Designing a minibinder against a bacterial acylphosphatase

The target is a bacterial acylphosphatase: MTRRARVAADHRPEAVPNSTDEKNLSVPVRAYRVTGRVQGVGFRWFTSRAAKELGVSGTVYNHSDGSVRVHARGALALLDQLETIIARGPVAGKVEAVERVEPSQTVKADGFRIQRTP

The starting binder is: SEEEERRLRRMIRKFVALEAKNPRVSLARAEYRAYASRISDSRRRIEALREFLLDVLNNRLGYDEEDQ

The two are predicted to dock like this:
């Protein structure tokens, strides 16, 4: 039984794409609580549009406290861009604060959706 | 799908009524129309329209699940 042949063929392990693929399995997740004039102004639609254009997965929904909640999964740089877009908000809205909060749900890598309030 | 079209038309009528009472809603429509004008696929445009209408109609007209 010789496992040496497979090891010997991999003398440049730092350039191997496989290890990069394995690290992508731990993709970051952020959750936001967005306050202001954010419900009934197209905020969920605005957020979903931006997330889809960036390739960020997750959900957005209205909360009974008047806020909009966002769960987003993606590369940190893309999450930073989405956060900036959310802070600007849609034309009809007025964002007063964007607060990072603890995620309250898991996020799959299956696109971005407007969600019913859990 | 005729039922889906009737539901969409009902949402459009309610949106028009809301816009007449709330001029700020016209800003939201303008932003949506700018985005939608670049969508060539009719199915994607209808889906985008549905998402927009559901969001703007919010809790006040009973189209959010929390209001039903």
């Amino acid at each position: 039984m010789t496992r040496r042949a497979r090891v010997a063929a991999d003398h440049r392990p730092e350039a191997v794409p496989n290890s990069t693929d394995e690290k992508n399995l731990s993709v970051p997740v952020r959750a936001y609580r967005v306050t202001g004039r954010v419900q009934g102004v197209g905020f969920r639609w605005f957020t979903s549009r931006a997330a889809k254009e960036l390739g960020v997965s997750g959900t957005v929904y209205n909360h009974s406290d008047g806020s909009v909640r966002v769960h987003a999964r993606g590369a940190l740089a893309l999450l930073d861009q989405l956060e900036t877009i959310i802070a600007r908000g849609p034309v009809a809205g007025k964002v007063e604060a964007v607060e990072r909060v603890e995620p309250s749900q898991t996020v799959k890598a299956d696109g971005f959706r407007i969600q019913r309030t859990p | 799908s005729e039922e889906e079209e009737r539901r969409l038309r009902r949402m459009i009528r309610k949106f028009v009524a809301l816009e007449a009472k709330n001029p700020r809603v016209s800003l939201a429509r303008a932003e949506y129309r700018a985005y939608a004008s670049r969508i060539s696929d009719s199915r994607r445009r209808i889906e985008a329209l549905r998402e927009f209408l559901l969001d703007v109609l919010n809790n006040r007209l009973g189209y959010d699940e929390e209001d039903q």

Every structure and outcome here is a computational prediction, and nothing was measured in an assay.

Can L to A at binder position 27 out-bind the starting design? No, it is predicted to fall short. L27, in helix 2, rests against the target's A92, and with alanine no reliable bound arrangement emerges. The larger nonpolar side chain probably helps seat the helix.

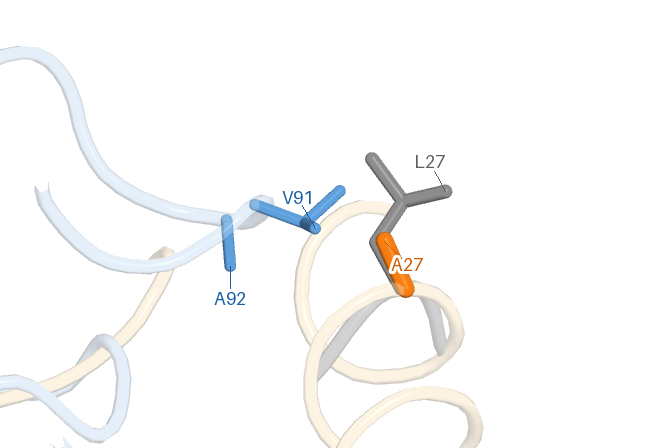
L to A at 27, overlaid on the earlier pose near target V91 and A92, with the old side chain gray, the new orange and target residues blue. In every panel, a dashed line is a polar contact in that particular model; some don't hold up in repeat predictions, and the text doesn't count them.

Does Y to R at position 35 damage binding? It does; predicted binding suffers. Y35, also in helix 2, lies against target W45 and R49, whereas the arginine variant cannot be placed with confidence. Trading an aromatic ring for a positive charge beside R49 may cause repulsion.

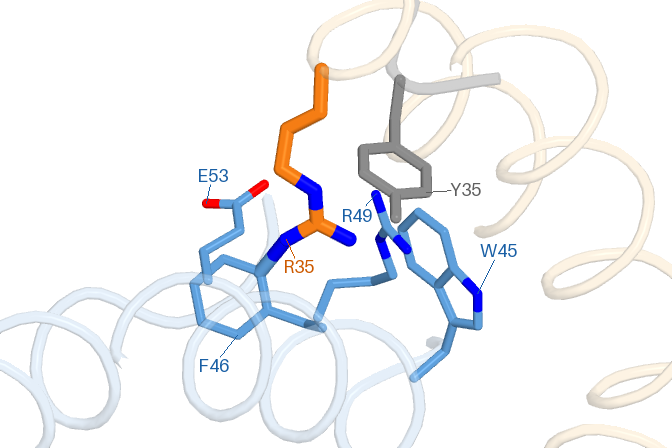
Y to R at 35, with target W45, F46, R49 and E53.

With R to L at position 24, does the binder become less sticky? No, it is predicted to be stickier. In helix 2, R24 touches target R37 and A92, bringing two positive charges together. Leucine keeps both contacts without the charge, which likely explains the gain. This variant becomes the running best.

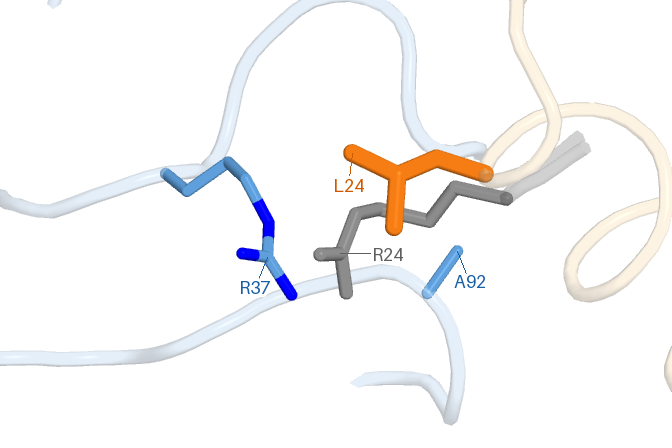
R to L at 24, with target R37 and A92.

How does Y to F at position 32 change binding? It boosts predicted binding. Either ring on helix 2 meets target W45, and the binder's E51 gains a hydrogen bond to target S48. Shedding the hydroxyl may suit a nonpolar contact with tryptophan. F32 is carried forward.

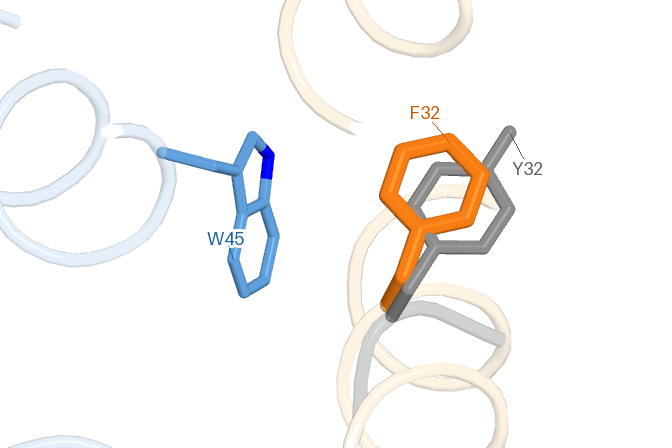
Y to F at 32, with target W45.

Can A to I at position 28 beat the running best? No, the prediction falls far short. A28, in helix 2, only grazes target V41 and A92, and isoleucine leaves the docking uncertain. There is probably too little room for a branched side chain.

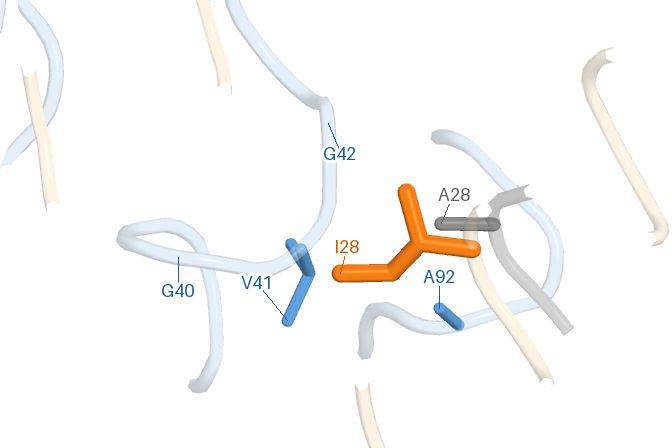
A to I at 28, with target G40, V41, G42 and A92.

Does Y to R at position 35 hurt binding now that L24 and F32 are present? It does; predicted binding suffers badly. Once more, tyrosine's contacts with target W45 and R49 give way to an unreliable pose. The ring appears to matter in both backgrounds.

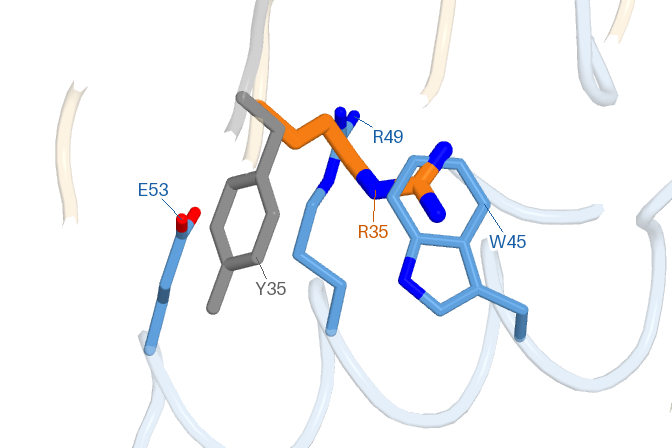
Y to R at 35, overlaid on the earlier pose near target W45, R49 and E53.

Is the binder less sticky with A to S at position 48? No, it is predicted to be much stickier. Alanine in helix 3 just brushes target W45, while serine hydrogen-bonds to it, and the binder's D55 loses a bond to the W45 backbone. A small polar group may suit this spot, though the contacts do not establish the cause. S48 joins the running best.

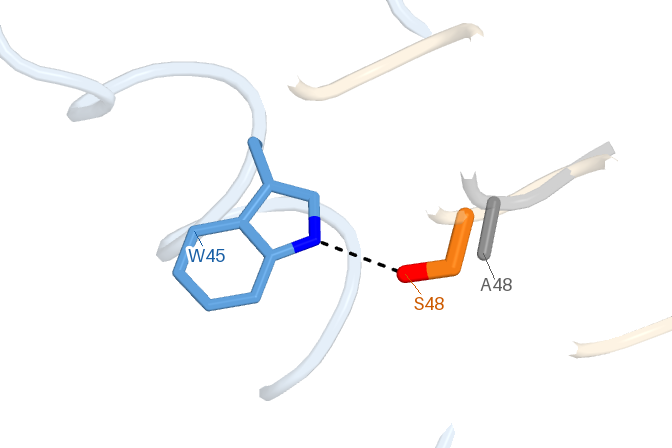
A to S at 48, with target W45.

What does R to N at position 60 do? It erodes predicted binding. R60, in helix 3, has no lasting target contact, while asparagine bonds to the backbone of target G40. The binder's E47 also gains a salt bridge to target K52, its N58 bonds to target R44, and its D55 switches a backbone bond from target G42 to W45. These contacts do not explain the decline, and R60 stays.

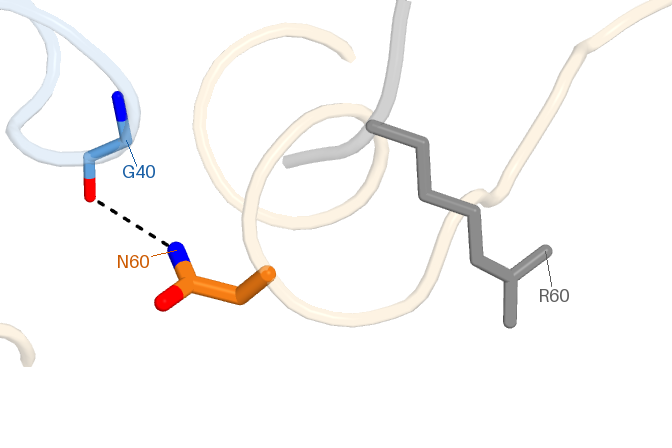
R to N at 60, with the old binder overlaid on the new pose near target G40.

Can N to S at position 58 outdo the running best? No, the predictions roughly tie. Both side chains only skim target R44 and N62 from helix 3, so little seems to be at stake. N58 is retained.

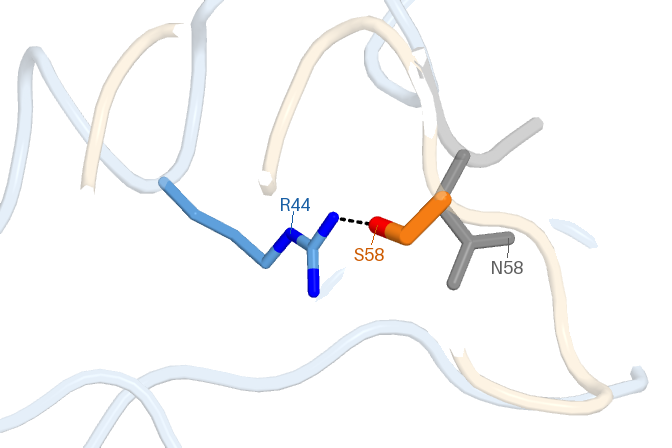
N to S at 58, with target R44.

Does S to D at position 48 harm binding? It does; modelled binding weakens. Aspartate keeps the hydrogen bond to target W45 and presses against that residue, while the binder's D55 regains its W45 backbone bond. The cost may lie in putting a larger, charged group against tryptophan.

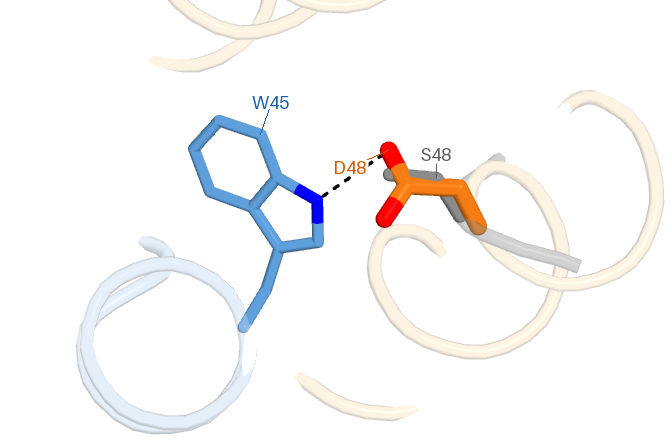
S to D at 48, with target W45.

Does N to S at position 59 make the binder less sticky? No, it is expected to be stickier. N59, in helix 3, hardly reaches target Q39, whereas serine hydrogen-bonds to target R44, N62 and the G40 backbone. The binder's N58 now bonds to R44 and its R60 to the G40 backbone, while its D55 exchanges the G42 backbone for that of W45. The shorter side chain plausibly lets this polar network settle. S59 is carried forward.

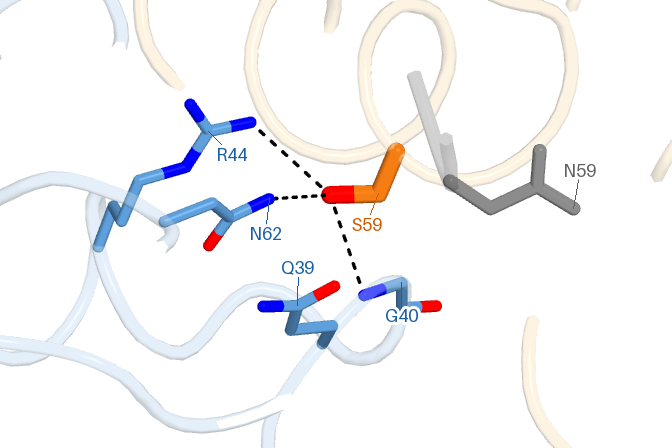
N to S at 59, with target Q39, G40, R44 and N62.

How does R to E at position 60 affect binding? It lowers predicted binding. Glutamate still lies against target G40 but loses the backbone hydrogen bond. Since asparagine also fared worse despite making such a bond, arginine's length or charge may be what counts.

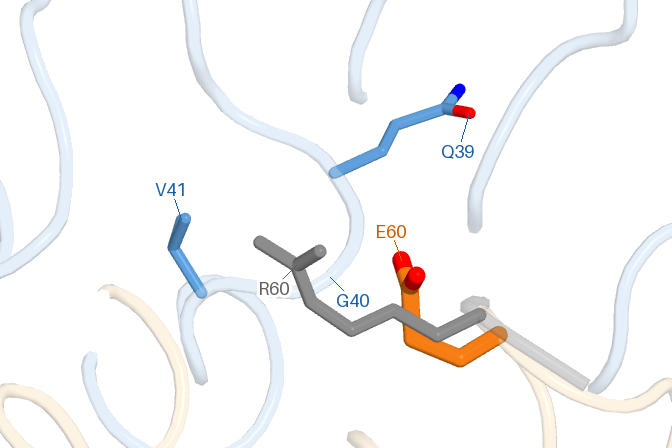
R to E at 60, with target Q39, G40 and V41.

Can F to E at position 32 surpass the running best? No, it is predicted to fall far short. F32 sits against target W45, and with glutamate no dependable complex appears. A carboxylate is probably a poor replacement for ring-to-ring contact.

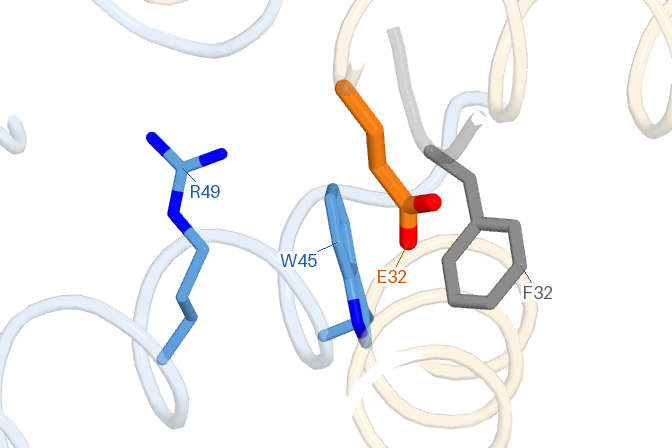
F to E at 32, overlaid on the earlier pose near target W45 and R49.

Does E to D at position 66 damage binding? It doesn't; predicted binding is stable. This loop residue loses a faint touch with target R116. Elsewhere, the binder's D55 settles against target W45 and its S59 loses the bond to target R44. Position 66 seems peripheral, and E66 stays.

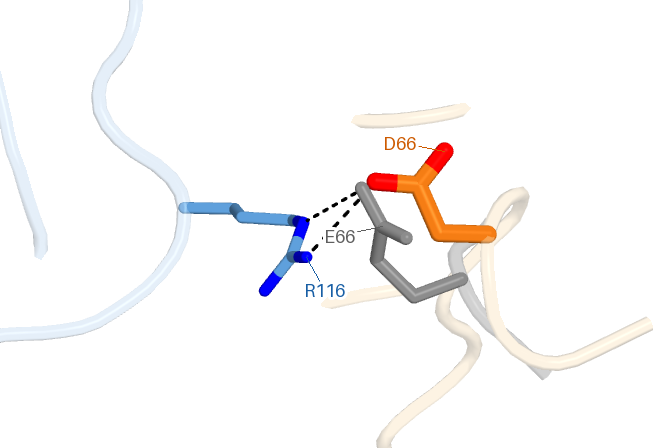
E to D at 66, with target R116.

Is the binder less sticky with S to D at position 59? Yes, much less so in the prediction. Aspartate keeps the bonds to target G40 and N62 and leans on Q39 and G40, but loses the bond to R44. The binder's D55 and N58 gain contacts with target W45 and R116, respectively, while its E31 and S48 lose contacts with W45 and its D55 loses a bond to the target F43 backbone. As with asparagine, a group larger than serine may fit poorly here.

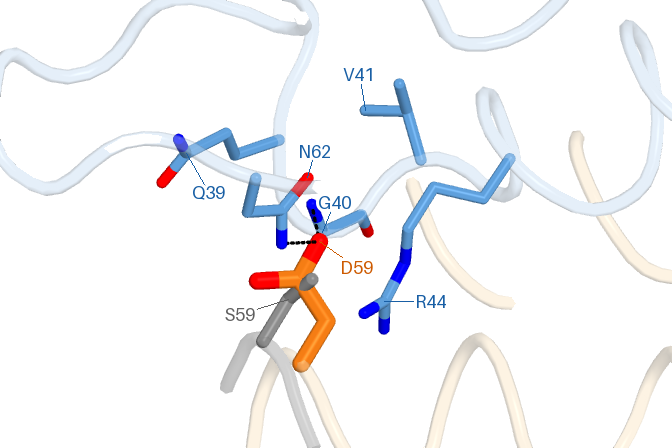
S to D at 59, with target Q39, G40, V41, R44 and N62.

What follows from E to Y at position 31? Predicted binding erodes sharply. E31, in helix 2, nestles against target W45, P90 and V91 and hydrogen-bonds to the V91 backbone. Tyrosine keeps only the W45 contact, and the binder shifts. Its A34, Y35 and F52 find new contacts, but its L24, L27 and F32 lose theirs with target R37, V91 and W45, respectively. The ring probably cannot fit where glutamate anchors the helix.

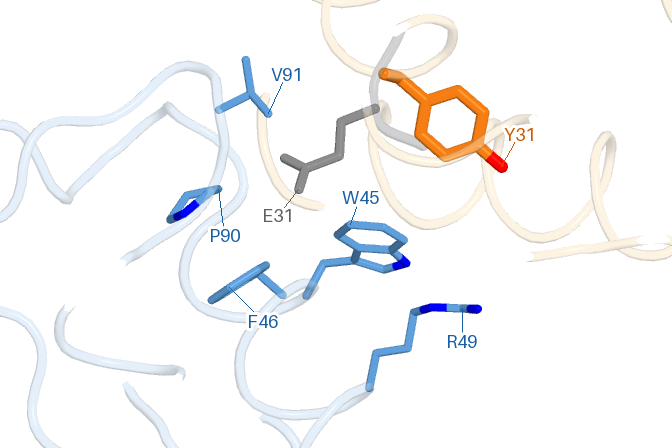
E to Y at 31, with target W45, F46, R49, P90 and V91.

Can S to G at position 48 out-bind the running best? No, the predictions are about level, so serine stays. Glycine gives up the hydrogen bond to target W45, while the binder's D55 gains contact with W45 and its S59 loses the bond to target R44. Serine's bond to W45 thus seems dispensable here, leaving its large advantage over alanine unexplained.

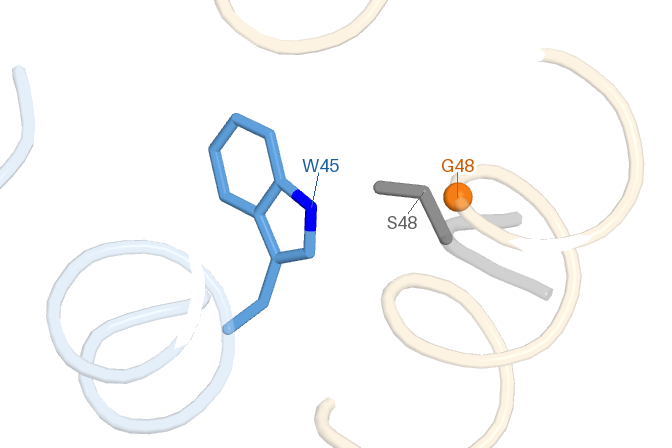
S to G at 48, with target W45.

Does N to Y at position 58 impair binding? It does; predicted binding suffers. N58 now hydrogen-bonds to target R44, whereas tyrosine makes no persistent target contact. Losing that bond, or adding bulk, may be responsible.

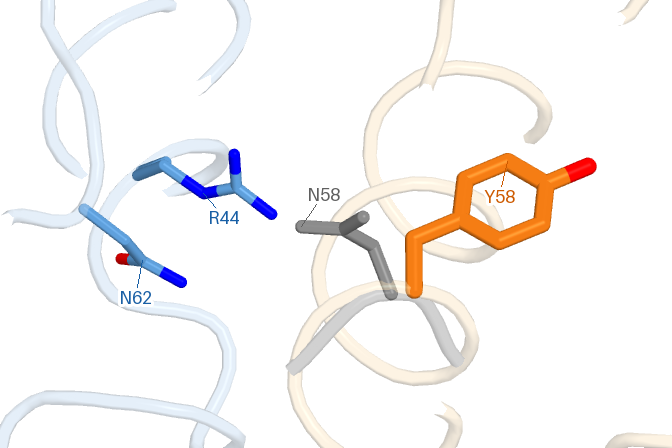
N to Y at 58, with target R44 and N62.

The best design overall carries L24, F32, S48 and S59. It has a confidently modelled interface and is predicted to bind far better than the start: SEEEERRLRRMIRKFVALEAKNPLVSLARAEFRAYASRISDSRRRIESLREFLLDVLNSRLGYDEEDQ

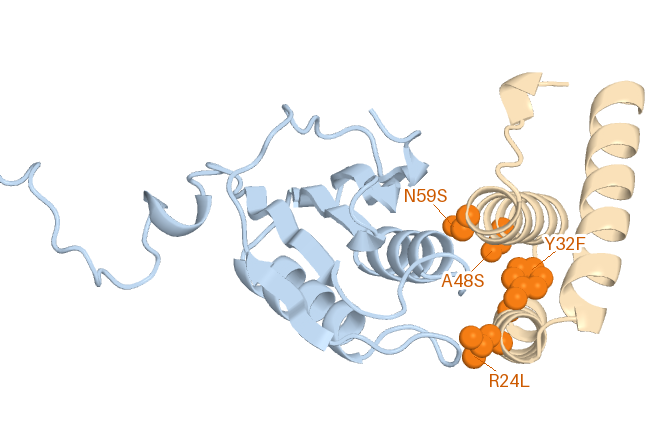
The final complex, with the target pale blue, the binder pale orange and side chains that differ from the start as orange spheres.

What, then, does this target want? The predictions favor aromatic rings around its W45, with phenylalanine at binder position 32 and tyrosine at 35. Along its R37 and P90 to A92 loops, they favor leucines at binder positions 24 and 27, a small alanine at 28, and glutamate at 31 to hold the V91 backbone.

On binder helix 3, they favor serine or glycine at 48, a compact polar residue at 58, serine at 59 and arginine at 60, the last three meeting target G40, R44 and N62 between them. The binder's D55 pairs with target R44 and the nearby backbone, its E51 with target K52, and its F52 with target W45, although no trial tests these three.

The predictions argue against positive charges facing target R37 or R49, acids at binder positions 32, 48, 59 and 60, shrinking L27 to alanine, and added bulk at 28, 31 and 58.